A tryptophan stands just ahead of a Cys-Pro-Gly-Cys motif at the binding site of our target, a bacterial thioredoxin domain-containing protein. Its broad indole ring can both pack against nonpolar groups and donate a hydrogen bond.

Target sequence: MKIIKIGAKWCPGCIVMKPRWKEIEEKDTALKTVYYDFDENKKEIQEYVKKGSNLPVFIFIGEDGKELERLQGEVTAEILLGLIKKYKNK

The starting design is a helical minibinder of 88 residues: NVEEAFRRLKRLLRRLKNAKSIAEKARIYRQIIRHLRKDESYIEAYLSLSDEDRAFLSNAGFSLYEADENGDGEFRAEFASDEEFEEQ

Here is the predicted structure of the unmutated complex.
């Protein structure tokens, strides 16, 4: 499983979520995550989000390339860890 | 403390709602973002906001972004470097 994280430097929720992801990723170094910036990675994000989408967006992608789950906005570390565990073997 | 940060954040949101120019909105918005980057009490205050207040702030950010794309401001230039928000 891989997680796509989409944010922006001017996005309040993205700032709030940054330390939560940092702690999670430091404790799980095998976790595959990719960050796309709404301003700098416009080509990469076109298939996932549109202008006016609430940021941040977190997308869980299975080994087969299918979207498993999508989150928007501020989410707790408990929610993130639960989904990571749920999809880790997918 | 978190209660003081919440009062200040609510005041900044009120000023943002009443701001008349793109430049004034951008300045107030930048203050909010700077607090969130530097002060965990503001992070907690932000998370204690109503859904409506958080949506307003999110929409304000997108409006400033769109104004910048239309040539009506310099909003994105103020966020071009992470060092601007990590200094001090």
């Amino acid at each position: 499983m891989k997680i796509i994280k989409i944010g922006a430097k001017w996005c309040p929720g993205c700032i709030v979520m940054k330390p939560r992801w940092k702690e999670i990723e430091e404790k799980d170094t095998a976790l595959k995550t990719v960050y796309y910036d709404f301003d700098e990675n416009k080509k990469e994000i076109q298939e996932y989000v549109k202008k006016g989408s609430n940021l941040p967006v977190f997308i869980f992608i299975g080994e087969d390339g299918k979207e498993l789950e999508r989150l928007q906005g501020e989410v707790t570390a408990e929610i993130l860890l639960g989904l990571i565990k749920k999809y880790k073997n997918k | 403390n978190v209660e003081e940060a919440f009062r200040r954040l609510k005041r900044l949101l009120r000023r943002l709602k009443n701001a008349k120019s793109i430049a004034e909105k951008a300045r107030i918005y930048r203050q909010i973002i700077r607090h969130l980057r530097k002060d965990e009490s503001y992070i907690e205050a932000y998370l204690s906001l109503s859904d409506e207040d958080r949506a307003f702030l999110s929409n304000a950010g997108f409006s400033l972004y769109e104004a910048d794309e239309n040539g009506d401001g310099e909003f994105r230039a103020e966020f071009a470097s992470d060092e601007e928000f990590e200094e001090q």

The tryptophan is the target's Trp10, in a loop beside Lys9. Pro12, Ile15 and Val16 follow on a helix, and nearby loops supply Phe38, Asp39, Lys51 to Leu55, and Glu74. All structures and binding changes here come from computation, with nothing measured in the lab.

Each design is made from the incumbent, the best so far, and replaces it only by improving on it. Edited residues always belong to the binder, and the residues they touch belong to the target.

## Design 1

The edits are N1S, I33L and L47F. Asn1 has no lasting contact, Ile33 in helix 2 lies against Pro12 and Ile15, and Leu47 in helix 3 meets Val16 and Glu74.

Predicted affinity is higher, and this design becomes the incumbent. Leu33 adds Trp10 to the earlier contacts, Phe47 adds Arg20, and Ser1 stays clear. Broader nonpolar coverage probably helps, although the credit cannot be divided among the edits.

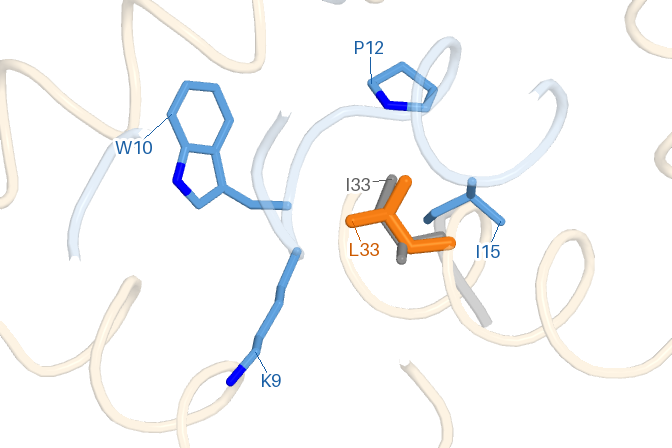
I33L beside target Trp10, Pro12 and Ile15, with the old side chain gray, the new one orange and target residues blue. In every panel, a dashed line is a polar contact in that particular model; the discussion ignores those that don't recur across predictions.

## Design 2

Next come I43D, L57H and Q88G. Ile43 in helix 3 rests on Val16, Leu57 in helix 4 on Pro12, and the terminal Gln88 on Tyr35.

Predicted affinity is much lower. The binder cannot be placed with confidence, so new contacts are unknown. Polar groups facing valine and proline would give up water without gaining a partner, a plausible cause.

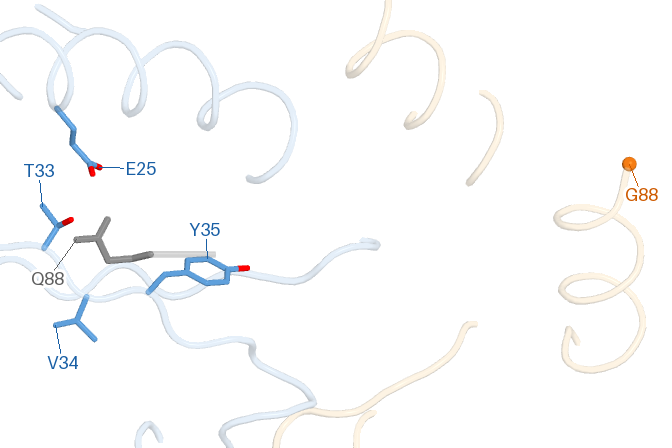
Q88G near target Tyr35, with the variant laid onto the earlier pose.

## Design 3

This design makes Y29F and F79L. Tyr29 in helix 2 hydrogen-bonds to the backbone of Trp10, while Phe79 in helix 5 contacts Lys9 and Trp10.

The pair gives higher predicted affinity and is carried forward. Phe29, lacking the hydroxyl, sits against Trp10 and Pro12, and Leu79 keeps both contacts. The binder's Arg37 loses its hydrogen bond to the target's Lys9 backbone, but binder Arg76 reaches Trp10, Ala80 touches Lys9, and Glu83 forms a salt bridge with Lys9. Helix 5 may now seat more closely.

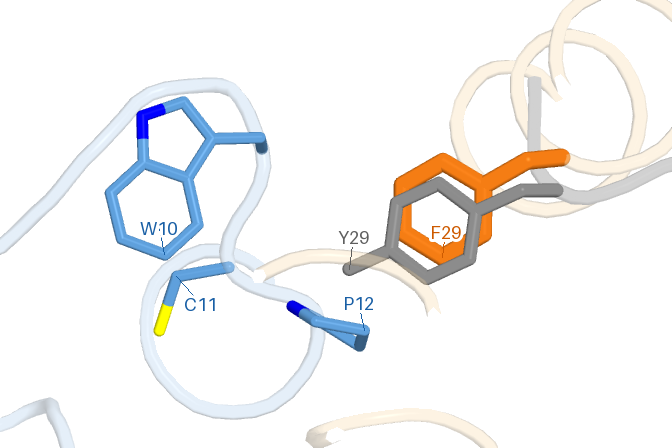
Y29F with target Trp10, Cys11 and Pro12.

## Design 4

S58A and E66D both fall in helix 4, where Ser58 grazes Pro12 and Glu66 grazes Lys51.

Predicted affinity is essentially unchanged, so the incumbent stays. Ala58 remains marginal, while Asp66 forms a salt bridge with Lys51. An ion pair at the rim may gain little over contact with water.

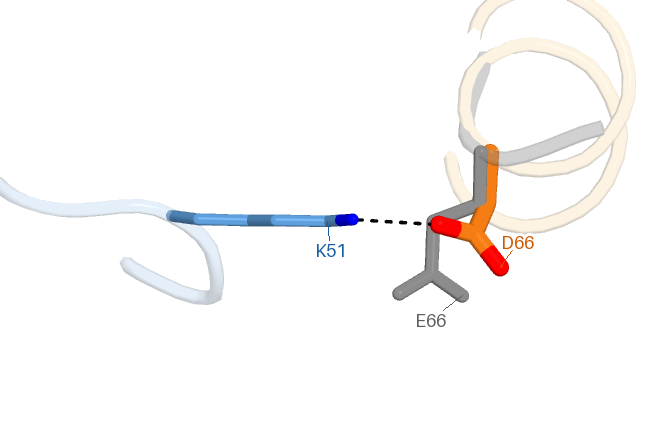
E66D and target Lys51.

## Design 5

Here the edits are R37V, A55Q and Y65N. Arg37 in helix 2 leans on Ile15. In helix 4, Ala55 has no regular partner and Tyr65 lies against Trp10 and Phe38.

This time predicted affinity is lower. Val37 keeps Ile15 and Gln55 brushes Asn54. Asn65 hydrogen-bonds to Trp10 and Asp39 but leaves Phe38. The binder's Arg76 loses Trp10 and a salt bridge with Asp39, and its Glu69 approaches that aspartate. The new hydrogen bonds may not repay the lost packing and charge repulsion.

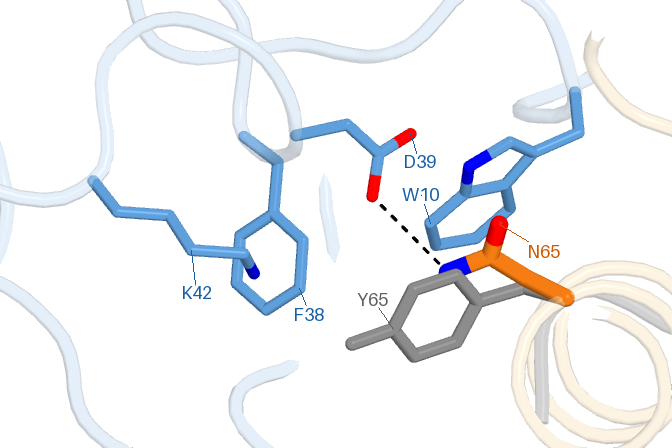
Y65N among target Trp10, Phe38, Asp39 and Lys42.

## Design 6

Now consider Y46L, Y65F and L79I. Tyr46 in helix 3 spans Pro12, Val16 and Glu74, hydrogen-bonding to the last. Tyr65 contacts Trp10 and Phe38, and Leu79 contacts Lys9 and Trp10.

The result is far lower predicted affinity. Phe65 and Ile79 retain their partners, whereas Leu46 loses Pro12 and the hydrogen bond. That makes position 46 the leading suspect: leucine has neither tyrosine's reach nor its hydroxyl.

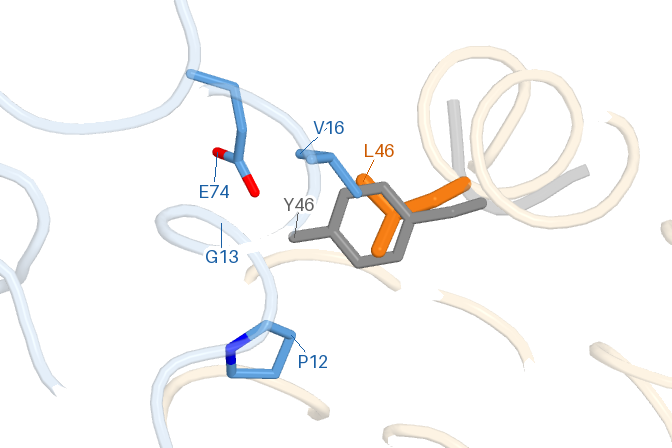
Y46L with target Pro12, Gly13, Val16 and Glu74.

## Design 7

F47D is paired with Y65N. Phe47 covers Val16, Arg20 and Glu74, and Tyr65 meets Trp10 and Phe38.

Predicted affinity falls steeply. Asp47 forms a salt bridge with Arg20 but abandons Val16 and Glu74, and the binder's Leu36 also loses Val16. Asn65 keeps Trp10 and hydrogen-bonds to Asp39. The drop exceeds that of design 5, which also carried Y65N, suggesting that an ion pair is a poor exchange for covering the target's valine.

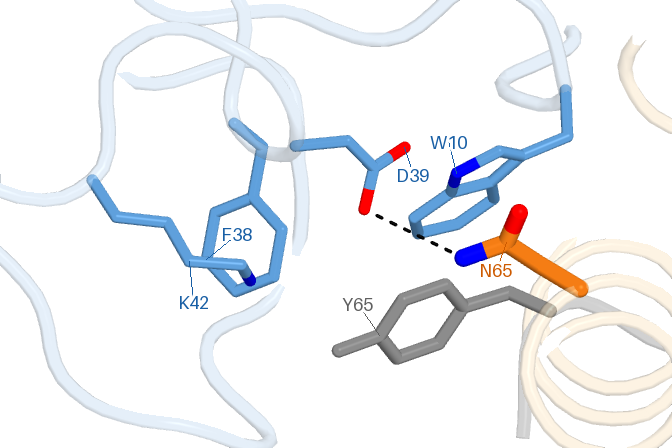
Y65N beside target Trp10, Phe38 and Asp39.

## Design 8

The edits are Y46K and G61W. Tyr46 bridges Pro12, Val16 and Glu74, while Gly61 in helix 4 only just reaches Trp10.

Much lower predicted affinity follows, and the binder shifts position. Lys46 keeps only Glu74, through a salt bridge, and Trp61 presses on Trp10 and Pro12. The binder's Phe29 loses those same residues, and its Ile43 leaves Val16. Loss of the tyrosine ring, crowding by the new indole, or both could be responsible.

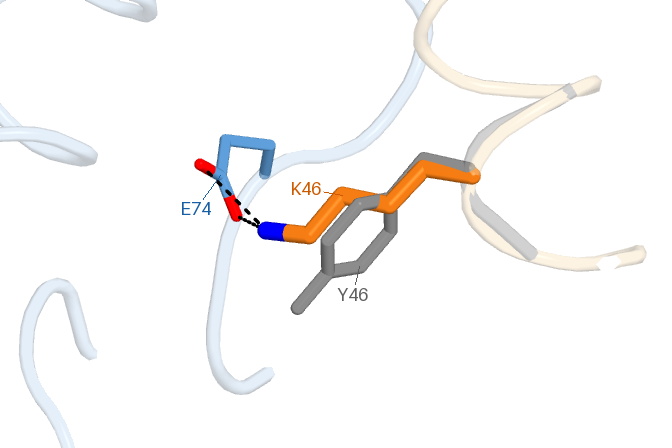
Y46K and target Glu74, with the old binder laid onto the new pose.

## Design 9

L36K and E66K introduce lysines. Leu36 in helix 2 nestles against Pro12 and Val16, and Glu66 skims Lys51.

Predicted affinity is far lower, and no reliable binding arrangement emerges. Judging from the incumbent, Lys36 would bring a charge onto a nonpolar patch, and Lys66 could be repelled by the target's Lys51.

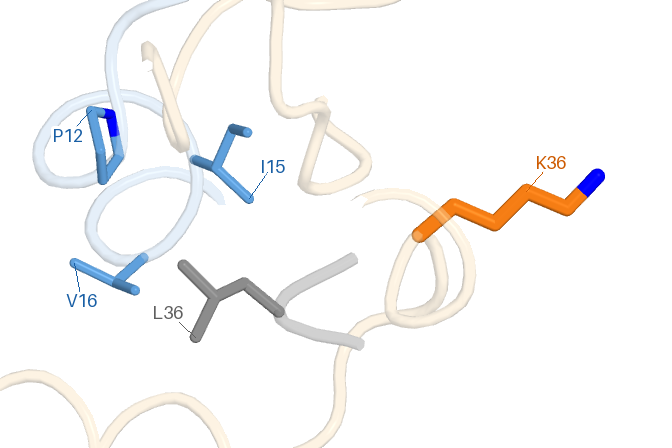
L36K near target Pro12, Ile15 and Val16, with the variant laid onto the earlier pose.

## Design 10

This design combines L33I, R37L and F75W. Leu33 touches Trp10, Pro12 and Ile15, Arg37 touches Ile15, and Phe75 in helix 5 touches Trp10.

Together they leave predicted affinity much lower. Ile33 loses Trp10, while Leu37 and Trp75 keep their partners. The binder's Glu83 also loses a salt bridge to Lys18. Leucine may reach the indole better than its isomer does, but these modest contact changes do not fully explain so large a fall.

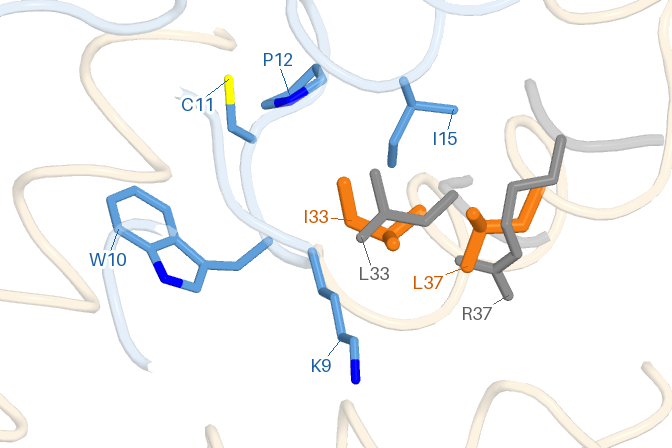
L33I and R37L with target Lys9, Trp10, Pro12 and Ile15.

## Design 11

R54L and E69K lie in helix 4. Arg54 has a glancing contact with Glu74, as Glu69 does with Lys42.

Predicted affinity comes out lower. Neither new residue holds a contact, and the binder's Arg76 loses Trp10 and its salt bridge with Asp39. Both old residues faced opposite charges, so even loose electrostatic attraction may contribute.

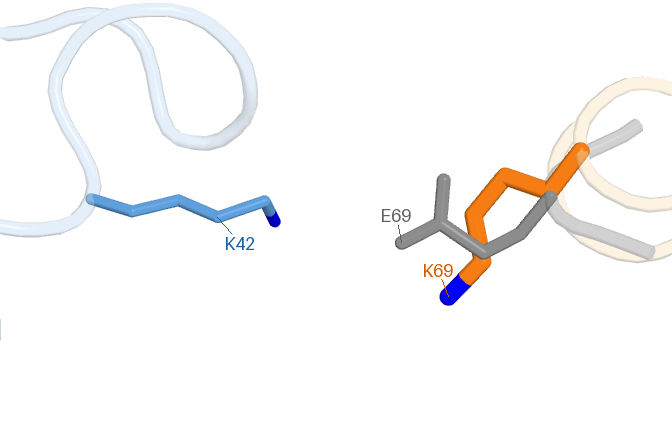
E69K and target Lys42.

## Design 12

We turn to R37I, F62H and E66N. Arg37 rests on Ile15, Phe62 in helix 4 rests on Trp10, and Glu66 hardly reaches Lys51.

The design has lower predicted affinity. Ile37 keeps Ile15, His62 touches Trp10 and Gly52, and Asn66 stays peripheral. Farther away, the binder's Ala80 leaves Lys9 and its Glu83 loses salt bridges to Lys9 and Lys18. Loosening of helix 5 may be the cost.

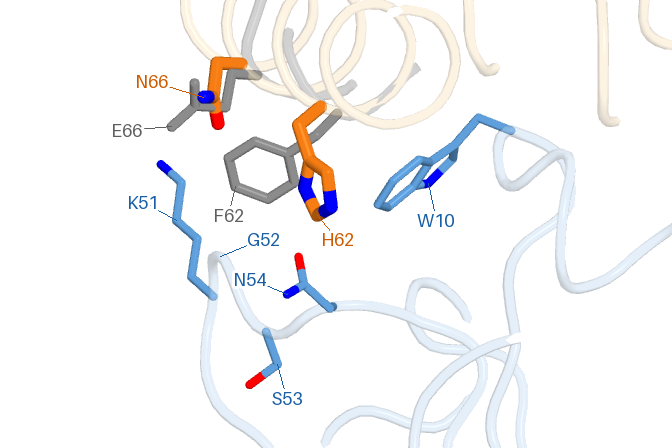
F62H and E66N near target Trp10 and the loop from Lys51 to Asn54.

## Design 13

The edits are L36P, R54K and E66L. Leu36 sits on Pro12 and Val16, while Arg54 and Glu66 lightly touch Glu74 and Lys51, respectively.

Predicted affinity drops sharply as the binder moves on the target. Pro36 contacts Ile15 and Val16 but not Pro12, Lys54 has no stable partner, and Leu66 remains marginal. Proline lacks the backbone hydrogen that a helix uses, so distortion of helix 2 is a likely contributor.

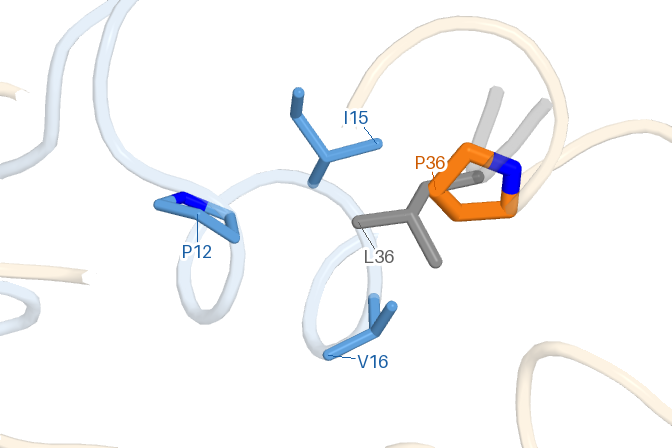
L36P with target Pro12, Ile15 and Val16.

## Design 14

G61M, Y65V and A80Q come together. Gly61 grazes Trp10, Tyr65 contacts Trp10 and Phe38, and Ala80 in helix 5 meets Lys9.

Predicted affinity holds about level, and the edits are not kept. Met61 reaches Trp10, Cys11 and Pro12, Val65 retains only Trp10, and Gln80 stays on Lys9. The binder's Phe29 and Phe62 both lose Trp10. Gains and losses perhaps cancel, and tyrosine at 65 is apparently replaceable in this setting.

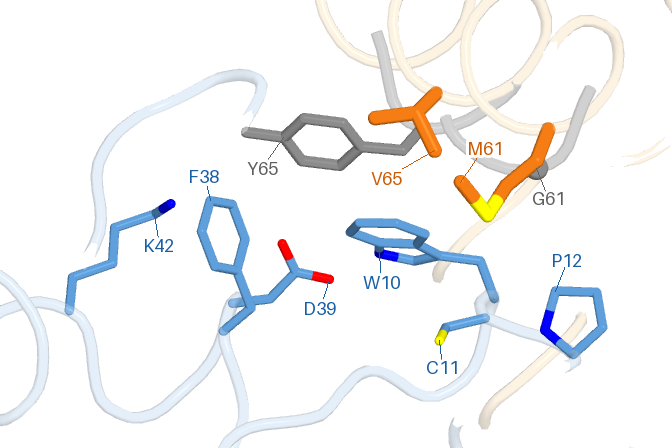
Y65V and G61M around target Trp10, Cys11, Pro12 and Phe38.

## Design 15

F75W and E83Y alter helix 5. Phe75 lies against Trp10, and Glu83 forms salt bridges with Lys9 and Lys18.

Here predicted affinity is far lower, and the binder is displaced. Trp75 merely brushes Asn54, and Tyr83 has no persistent contact. Losing the charge probably weakens the hold on the lysines. F75W was also in design 10, so its extra bulk is suspect too.

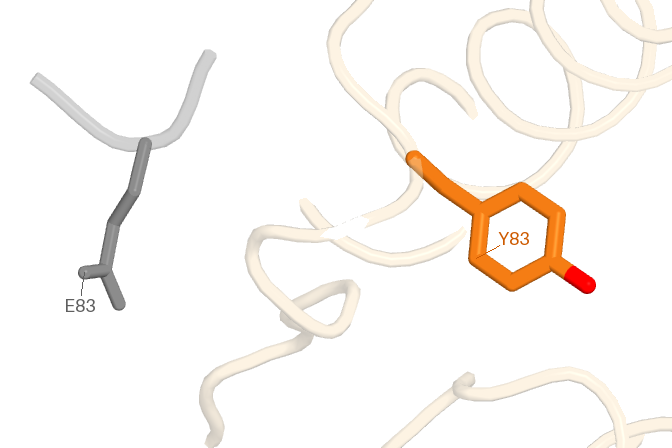
E83Y, with the old binder laid onto the new pose and no target residue close enough to draw.

## Design 16

Next are F29M, F62R and E84A. Phe29 contacts Trp10 and Pro12, Phe62 contacts Trp10, and Glu84 in helix 5 has no settled partner.

Predicted affinity is higher, making this the new incumbent. Met29 keeps Pro12 and Ala84 stays clear. Arg62 still lies on Trp10 and also hydrogen-bonds to the backbone of Lys51 and Ser53. The binder's Arg37 and Tyr46 gain hydrogen bonds to the backbone of Lys9 and Gly13, respectively, though its Phe75 leaves Trp10. Arginine plausibly suits position 62 because its long stem packs while its tip reaches the loop, but its effect is not isolated.

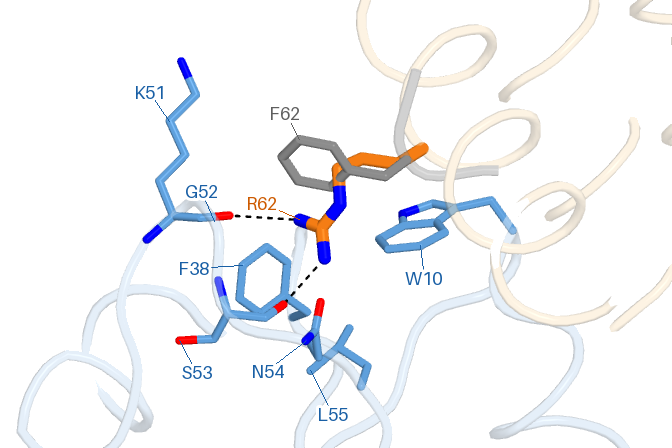
F62R with target Trp10 and the loop from Lys51 to Leu55.

## Design 17

The edits are R37L, Y65F and E83D. Arg37 now touches Ile15 and hydrogen-bonds to the Lys9 backbone, and Tyr65 contacts Trp10 and Asp39. Glu83 lies against Lys9 and pairs with Lys18, close to the like-charged Asp37.

Lower predicted affinity results. Phe65 keeps its partners, but Leu37 retains only Ile15 and Asp83 loses contact. Leucine's side chain cannot donate the hydrogen bond, and aspartate is probably too short to reach the target's Lys18.

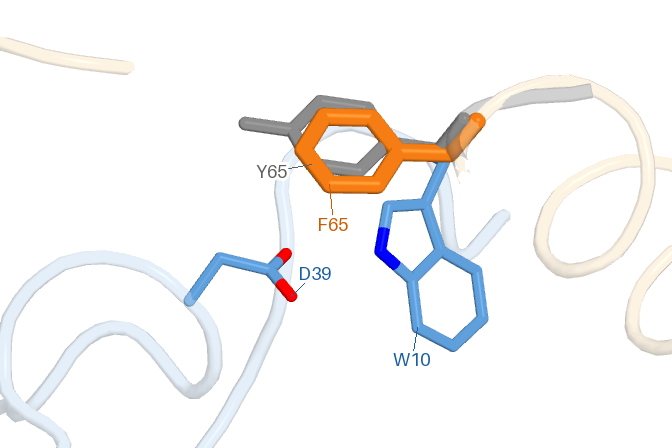
Y65F with target Trp10 and Asp39.

## Design 18

L33M and G61A accompany E83D. Leu33 spans Trp10, Pro12 and Ile15, Gly61 skims Trp10, and Glu83 engages Lys9 and Lys18.

Predicted affinity is much lower. Met33 loses Pro12, Ala61 touches Trp10 and Pro12, and Asp83 keeps Lys9 without the Lys18 salt bridge. A poorer fit at 33 may compound the shortened acid. Added bulk at 61 is a less certain cause, since design 14 accommodated methionine there.

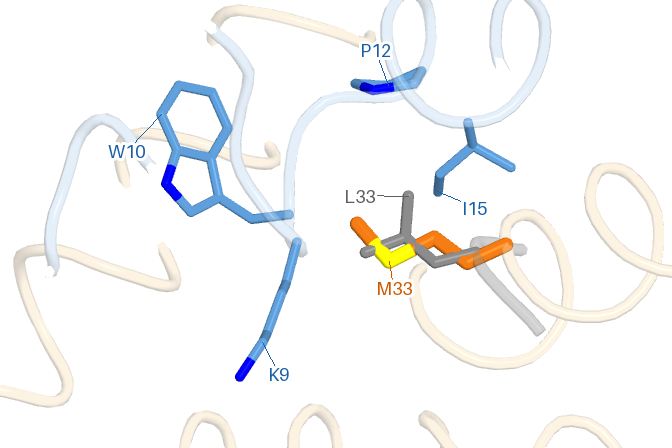
L33M among target Lys9, Trp10, Pro12 and Ile15.

## Design 19

This design makes R37V, Y42A and Y65N. Arg37 engages Ile15 and the Lys9 backbone, Tyr42 in helix 3 has no consistent contact, and Tyr65 meets Trp10 and Asp39.

The edits bring far lower predicted affinity. Val37 keeps only Ile15, Ala42 stays clear, and Asn65 touches and hydrogen-bonds to Trp10 but leaves Asp39. Hydrogen bonds to the target backbone at Lys9, Gly13 and Lys51 disappear, which may account for the decline. Tyr42 might also have supported the binder's own fold.

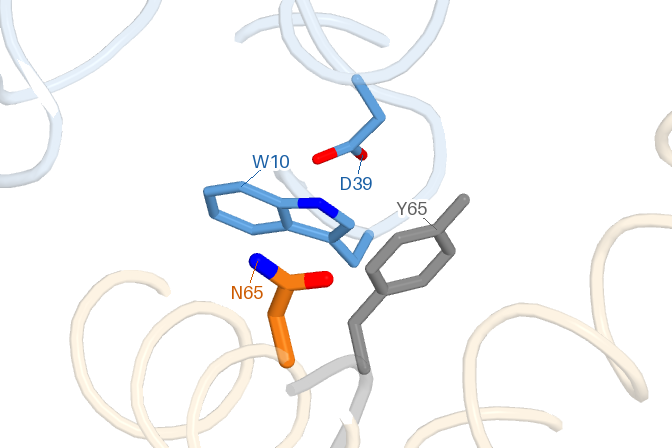
Y65N with target Trp10 and Asp39.

## What the target wants

The best overall is design 16, which carries N1S, Y29M, I33L, L47F, F62R, F79L and E84A. Its interface is modelled with confidence, and its predicted affinity is far higher than that of the start.

Final sequence: SVEEAFRRLKRLLRRLKNAKSIAEKARIMRQILRHLRKDESYIEAYFSLSDEDRAFLSNAGRSLYEADENGDGEFRAELASDEAFEEQ

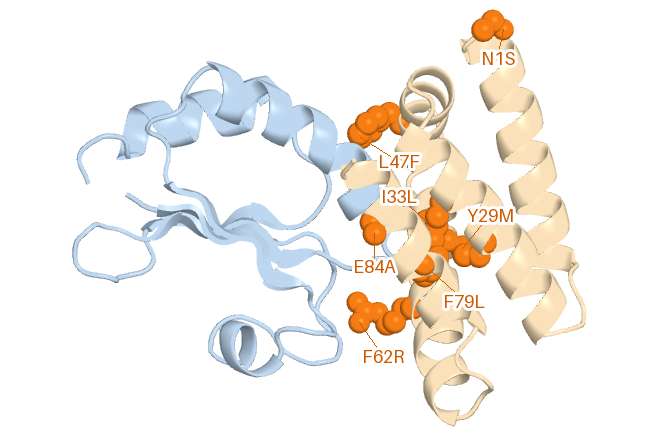
The final complex, with the target pale blue, the binder pale orange and side chains that differ from the start as orange spheres.

Because the edits came in groups, preferences at single positions are inferences. The predictions favor nonpolar cover over the target's Pro12, Ile15 and Val16, supplied by the binder's Met29, Leu33, Leu36, Ile43 and Phe47. They favor tyrosine at binder position 46, where the ring covers this patch and the hydroxyl can bond to the target's Glu74. The target's Trp10 is best surrounded by side chains with nonpolar surface, here Leu33, Tyr65, Leu79 and the stem of Arg62.

At the edges, the predictions favor long polar side chains on the binder: arginines at 37 and 62 to reach the target backbone, and glutamate at 83 to reach the target's Lys18. They weigh against charges at binder positions 36, 43, 46 and 47, proline at 36, asparagine at 65, tryptophan at 75 and a shorter acid at 83. Above all, they disfavor giving up nonpolar packing to gain a salt bridge.